The binder covered a patch of the 4-hydroxybenzoyl-CoA thioesterase from Akkermansia glycaniphila, at its active site. This surface consisted of the exposed edge of a β-sheet, a neighboring helix with hydrophobic side chains, and several loops. The binder was an 80-residue minibinder.

Target sequence: MPPFTHHRRISFYETDAGGIVHFSNYLRFAEEAELQALLSLGLAAYPSPYMLPRVHVEADYHLPLHFNDEIAVEAIFDRIGNSSLHWRFDIRRGGDHCAQVRIVTVRTGKQEENGGFAVVPYTEEEREKFRTLLA

Starting binder sequence: SDISAYPLERGDDELLIAFDQDRNRLVITDSASFPFDFSLPSSIEALAEEALKKGFKLLPKKLTEEEVEERIEKANEAFS

Predicted structure:
Amino acid sequence: MPPFTHHRRISFYETDAGGIVHFSNYLRFAEEAELQALLSLGLAAYPSPYMLPRVHVEADYHLPLHFNDEIAVEAIFDRIGNSSLHWRFDIRRGGDHCAQVRIVTVRTGKQEENGGFAVVPYTEEEREKFRTLLA
Amino acid sequence: SDISAYPLERGDDELLIAFDQDRNRLVITDSASFPFDFSLPSSIEALAEEALKKGFKLLPKKLTEEEVEERIEKANEAFS
């Protein structure tokens, strides 16, 4: 079983005129699962002193999603870095593997006056919580 | 081998937004300094326009398919 799964139903406004979900909305589904996974670990305080910029995204699209489909977005880490998280999101409709999204986030402080972002490593306590989602 | 790609730069920051139609694969990579917001737009053209609004400039030469794949591989190594 995957360590974390986010469930949702496809809304009409997420589809085009042909009733098919546009590829960019799959990234939104991954973002929802990311947040829900972090909330489940107690690591998504709001307001947050940190930013979580996404520095790399890959998505493979296998099967289309349609209005009113029920989907499961499975979240797992492929790797936990010092200040980075390497997410894998598998998007399923029943037994069908519809897409896979892979995202790398880096934890930083808020944007500095010089326009840059200082990297803020995770503590060992935080990394230990992340390990409950590790492949 | 039909890849749509938007190679962009802003100072030392590089950003690649690409879609490989043969593989049905989206890649957005090489922007360590670009906070990417997934609530963004419905096309790679719209993603590229968002980058332009944040001060990126489109590179004047279209990258070859090989050059795109090399940048993807390099980014994957950097984050492994």

All structures and effects on binding described here were computed predictions, not measurements.

The binder's third strand paired with the target's edge strand through backbone hydrogen bonds from N24, L26 and I28 to target Y61, A59 and V57. A binder loop reached toward the target helix, while the binder's C-terminus lay near target V55 and R79. Each design below mutated the current lead, initially the starting binder. Residues belong to the binder unless marked as the target's.

## Design 1

N24F/S31I/F79S/S80L was predicted to be very harmful. No reliable pose emerged, so only the old contacts offered clues. F79 had rested against target V55, H56 and V104, and a small polar serine probably could not replace its ring, though any of the mutations might have been responsible.

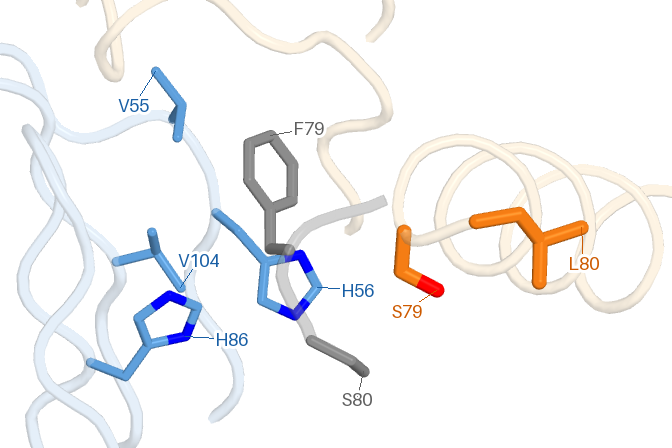
F79S and S80L on the lead's pose near target V55, H56 and V104, with old side chains gray, new ones orange and target residues blue. In every panel, a dashed line is a polar contact in that particular model; the text follows the consensus of the predictions, so the two can differ.

## Design 2

L26Y/I28Y/S31Y/F38P was expected to hurt binding badly. The binder could no longer be placed with confidence. L26 had lain against target F23 and L27, and F38 against target L27 and R54. Bulky tyrosines may have crowded the paired strand, while proline removed the loop's aromatic ring.

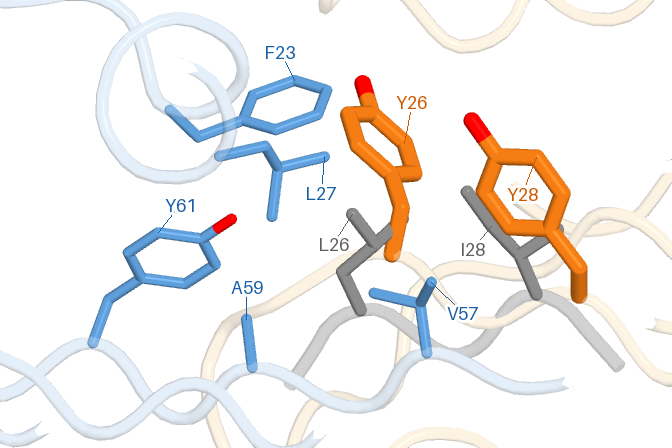
L26Y and I28Y on the lead's pose, beside target F23, L27 and V57.

## Design 3

For R25E/D37S/P41V, the prediction was strongly harmful, with the pose left uncertain. R25 had formed a salt bridge with target D60, so glutamate would have set one acid against another, a plausible cost. P41 had bonded to target S24 through its backbone, and D37 had no stable contact.

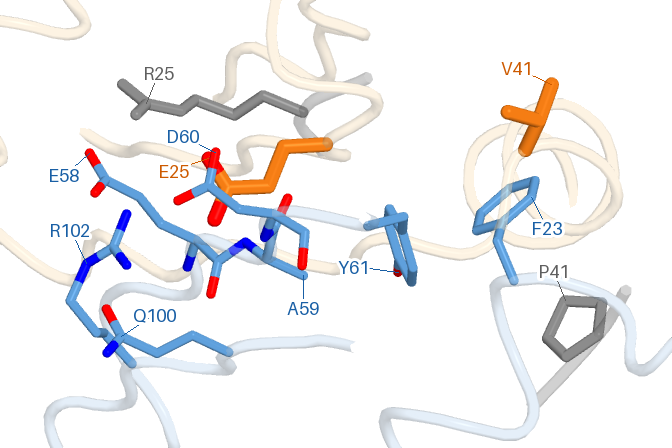
R25E and P41V on the lead's pose, with target F23, E58, D60 and R102.

## Design 4

R25L/L26V/S80G was expected to hurt considerably. Without a dependable pose, the cause could only be inferred. Leucine could not keep the salt bridge to target D60, and valine offered less reach toward target F23 and L27.

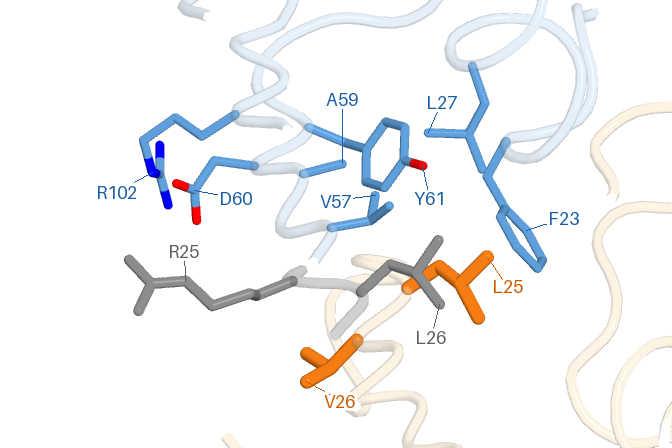
L26V and R25L on the lead's pose, near target F23, L27 and D60.

## Design 5

N24Y/I28Y was predicted to be severely harmful. It too lacked a credible pose. Both original residues had bonded through their backbones, to target Y61 and V57. Tyrosine can make the same bonds, which suggested that at least one ring was difficult to accommodate.

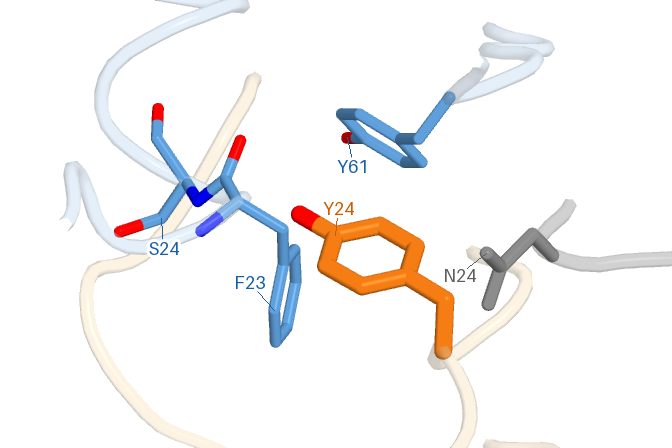
N24Y on the lead's pose, with target F23, S24 and Y61.

## Design 6

F36Y/F38W/S42I/F79H was expected to hurt a great deal, and gave no trustworthy pose. F36 and S42 had only brushed the target. The likelier culprits were a larger ring against target L27 and R54, or a more polar one against target V55 and V104.

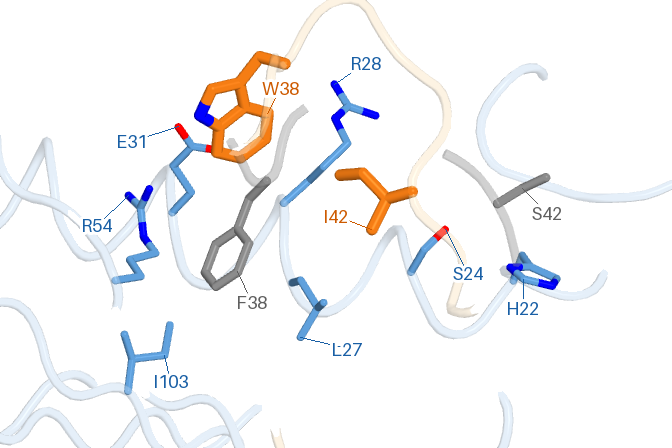
F38W and S42I on the lead's pose, near target S24, L27 and R54.

## Design 7

F19L/I28P/F79I was predicted to be highly harmful. Its placement was unresolved. Proline lacks a backbone NH and fits poorly into strands, so it may have broken the pairing with target V57. The rings that had met target Y61 and V55 were also gone.

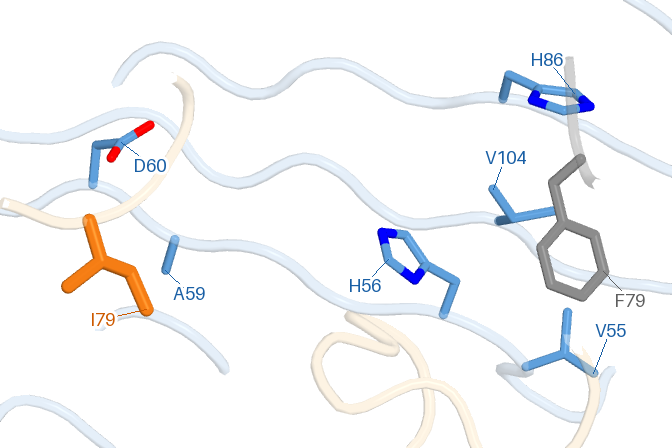
F79I on the lead's pose, beside target V55, H56 and V104.

## Design 8

D30A/F38L/S80D was predicted to be helpful and became the current lead. Where D30 had grazed target V55, A30 formed a backbone hydrogen bond with it, extending the strand pairing. D80 replaced a backbone bond to target R79 with a salt bridge and also bonded to target S84. L38 kept contact with target R54 but not L27. The longer pairing and complementary charge were both plausible gains, though neither was tested alone.

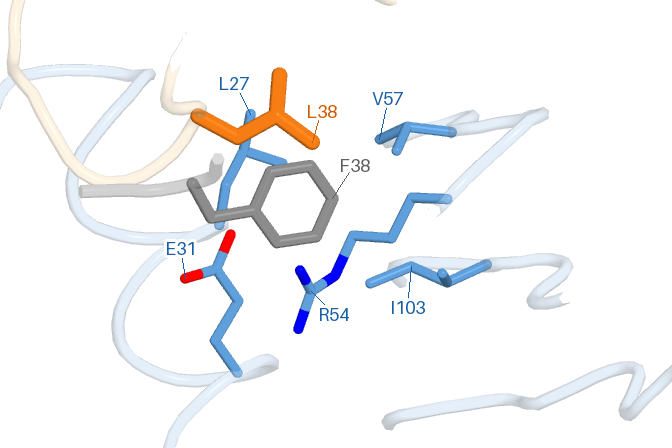
F38L near target L27, E31 and R54.

## Design 9

F19L/I72L/F79Y was expected to hurt substantially. L19 lost the contact with target Y61, and L72 the contact with target H56, while Y79 still lay against target V55 and V106. Hydrogen bonds from N24 and T29 to the target backbone also disappeared, suggesting a looser hold along the strand.

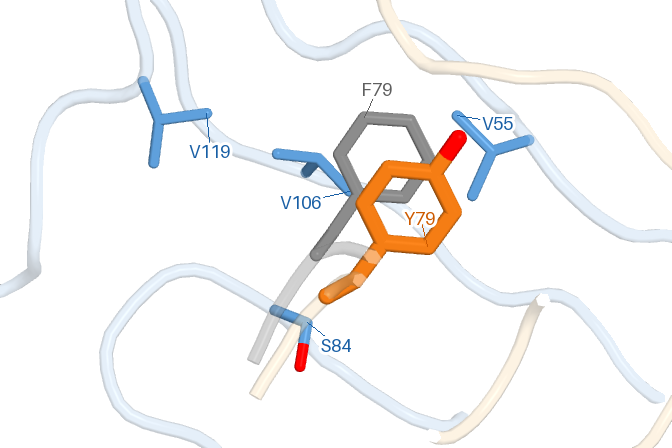
F79Y with target V55, V106 and V119.

## Design 10

The prediction for R23D/V27K/D80P was very harmful. P80 bonded to the backbone of target N82 but gave up the salt bridge to target R79 and the bond to target S84, a likely cost. D23 lost a faint contact with target D60, and K27 lay against target E58 as valine had.

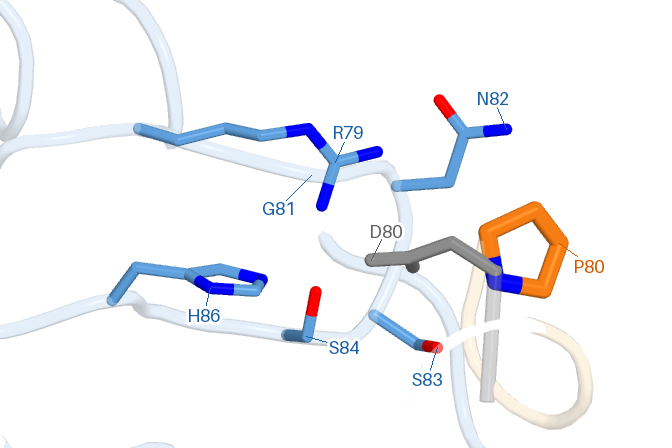
D80P beside target R79, N82 and S84.

## Design 11

N24D/L38T/S42A/S43A was expected to hurt sharply. No convincing pose remained. N24 had bonded to the backbone of target Y61, and aspartate lacks its side-chain hydrogen bond donor. Threonine also offered less nonpolar surface to target R54. The serines had only skimmed the target.

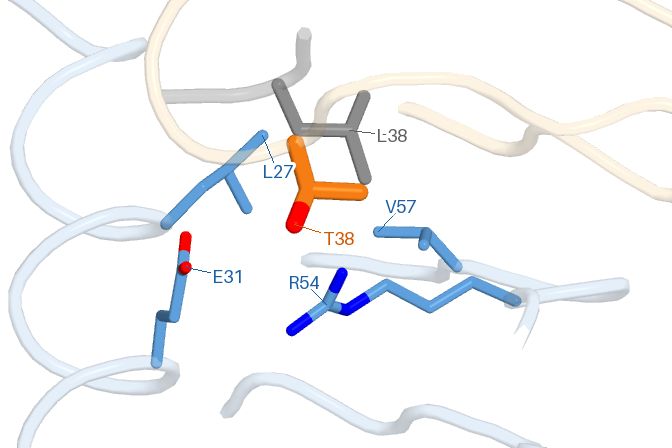
L38T near target L27, E31 and R54.

## Design 12

L38G was predicted to be harmful. Glycine lost the contact with target R54, and new packing between L40 and target L27 did not compensate. This single mutation suggested that position 38 needed a side chain, either to cover the nonpolar stem of the arginine or to steady the loop.

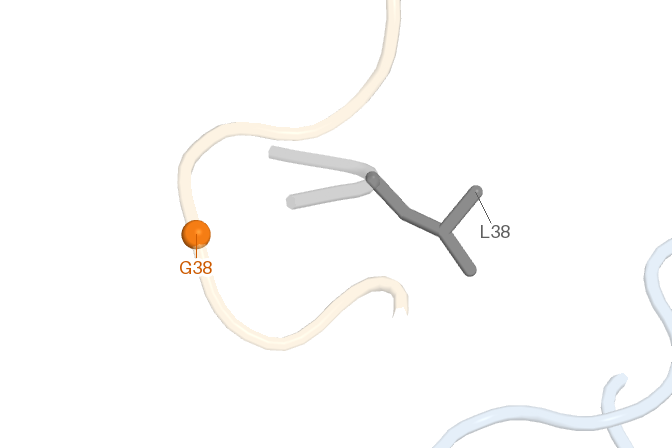
L38G, with the previous binder laid onto the new pose.

## Design 13

L26V/A32D/I44M was expected to hurt heavily. V26 kept its contacts with target F23 and A59 and reached target Y61, which F19 no longer touched. M44 packed more fully against target F23. D32 lost a light contact with target R54 and V55, and its charge may have suited that spot poorly, but the contacts did not explain so large a drop.

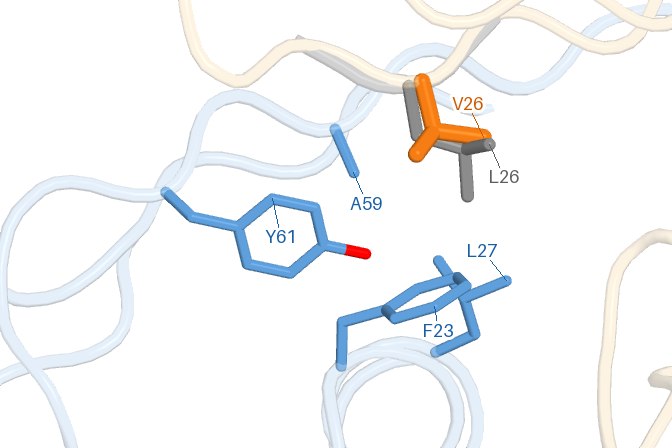
L26V among target F23, L27, A59 and Y61.

## Design 14

L26M/I28V/L38V/L40E was predicted to be harmful. The strand bonds survived, and M26 added target L27 to its contacts. V38 traded packing on target R54 for a backbone bond to it and contact with target V55, while E40 stayed clear of the target. F19 again lost target Y61, but no single cause stood out.

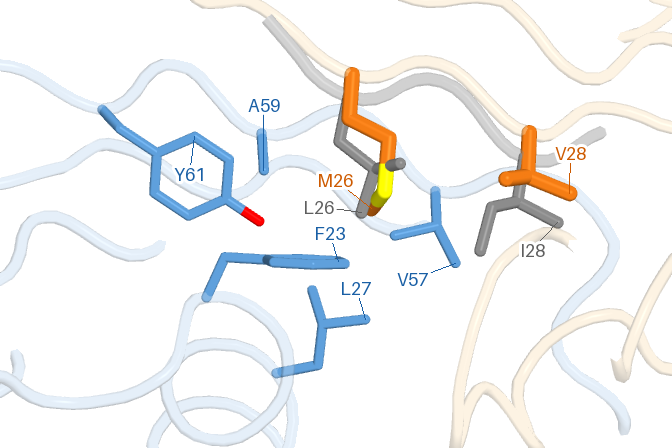
L26M and I28V near target F23, L27 and V57.

## Design 15

F79Y alone was expected to help, and it was carried forward. The ring still rested on target V55 and V106. Elsewhere, S33 met target F117 and N76 bonded to target H56, while T29 lost its hydrogen bonds to target V55 and H56. The hydroxyl had no evident partner, so the benefit may have been indirect. The loss in design 9 thus probably came from the accompanying mutations.

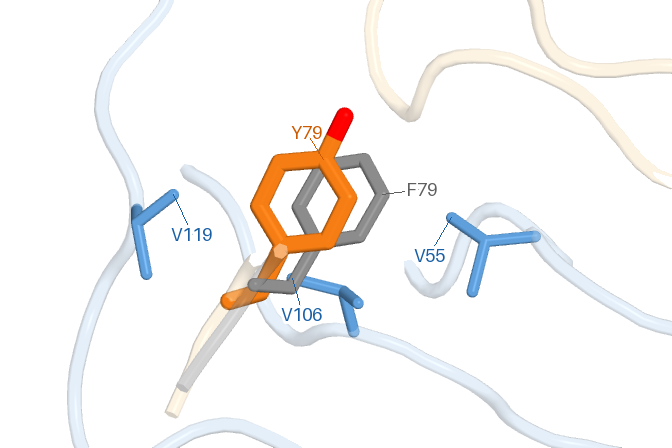
F79Y beside target V55, V106 and V119.

## Design 16

R25K/S42Y/S43N/I44T was predicted to be strongly harmful to the new lead. R25 had bridged both target E58 and D60, whereas lysine, with its more compact charged group, bridged only E58. N43 and T44 lost light contacts with target F23. Y42 gained contacts with target S24, R28 and E31, but these evidently did not offset the losses.

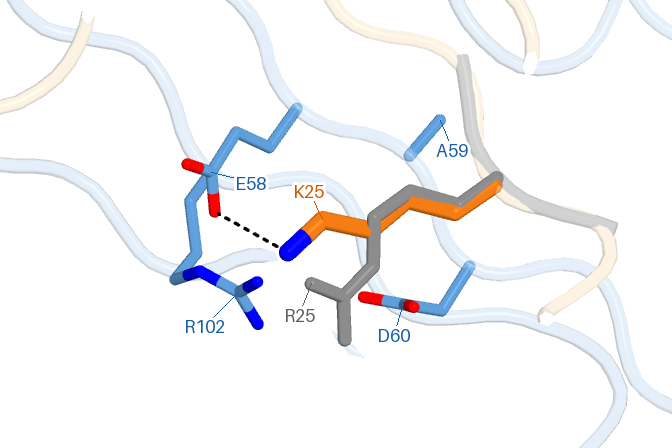
R25K with target E58, D60 and R102.

## Design 17

S4T/A32L was predicted to be harmless but no improvement, so the current lead stayed. Position 4 remained away from the target. L32 exchanged alanine's contact with target F117 for target P53, V55, V106 and T108. Meanwhile S33, L38 and D80 lost contacts, so the added packing may have been cancelled out.

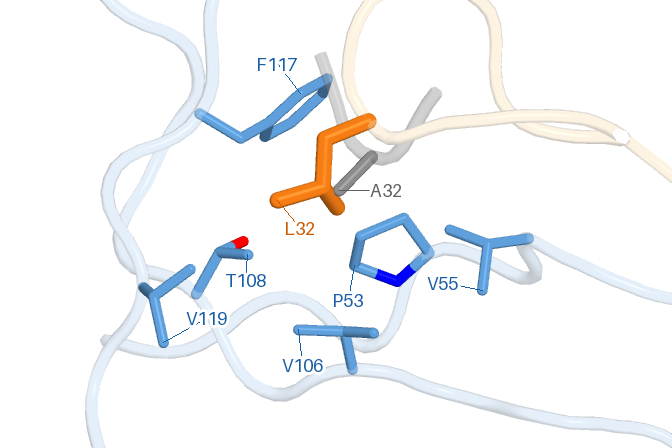
A32L among target P53, V55, V106 and F117.

## Design 18

P35G/F36L/P41I/I72V was expected to help, and all four mutations joined the current lead. L36 gave up contact with target V57 but kept its packing on target R54 and added a backbone hydrogen bond to it. I41 bonded through its backbone to target R28, which proline had only grazed. G35 brushed target P53, and V72 stayed against target H56. Removing two prolines may have freed the loop to fit the surface.

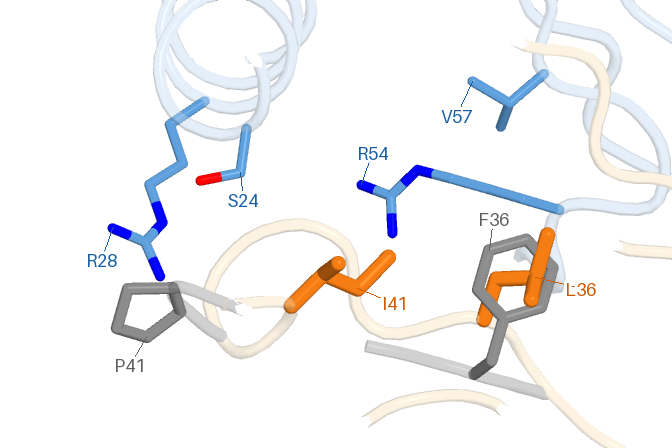
F36L and P41I near target S24, R28 and R54.

## Design 19

I44L/K54R was predicted to be helpful and was kept. L44 packed against target F23, which isoleucine had only just reached in the previous lead, while A32 lost contact with target P53. Binder position 54 made no stable contact before or after, so leucine was the likelier contributor. However, methionine had also reached target F23 in design 13, so that contact alone did not ensure a gain.

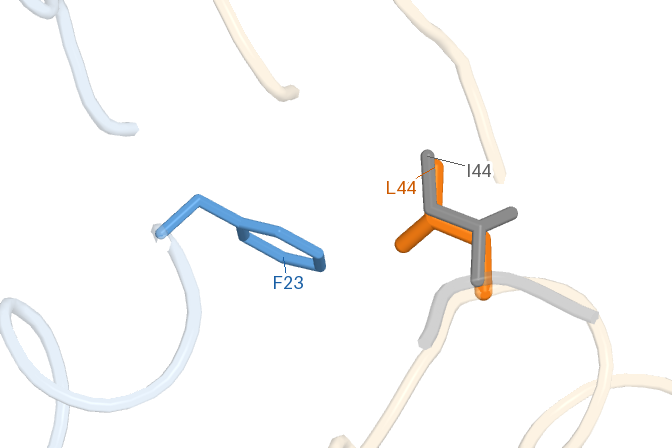
I44L beside target F23.

## What the predictions favored

Design 19 was the best overall, with a confidently modelled interface and far better predicted binding than the start. It carried D30A/P35G/F36L/F38L/P41I/I44L/K54R/I72V/F79Y/S80D.

Final binder sequence: SDISAYPLERGDDELLIAFDQDRNRLVITASASFGLDLSLISSLEALAEEALKRGFKLLPKKLTEEEVEERVEKANEAYD

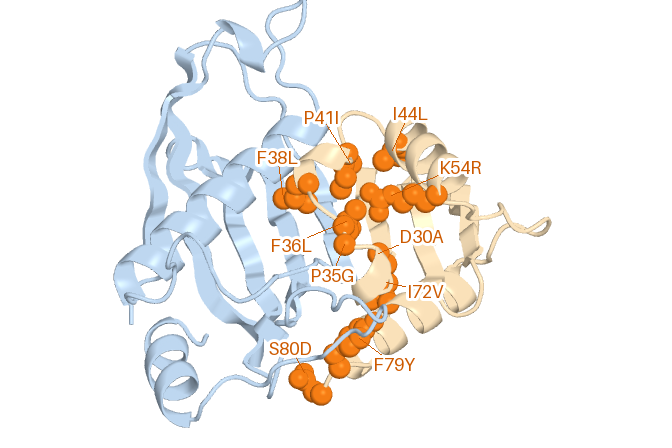
The final complex, with the target pale blue, the binder pale orange and the mutated side chains as orange spheres.

The predictions favored a strand paired along the target's sheet edge, with N24, L26, I28 and A30 bonding to target Y61, A59, V57 and V55. Complementary charges flanked it: arginine at 25 for target E58 and D60, and aspartate at 80 for target R79 and the polar loop beside it.

Medium-sized aliphatic side chains suited the helix side, with L26 and L44 on target F23, L38 and I41 on target L27, and L36 and L38 on target R54. Near the C-terminus, V72 and N76 met target H56, and tyrosine was preferred to phenylalanine at 79, over target V55 and V106.

The predictions argued most directly against removing the side chain at 38. Aromatic rings at 24, 26 or 28, proline in the paired strand, and replacement of R25 or D80 also appeared only in poorer designs, though always in combination, which made each warning less certain.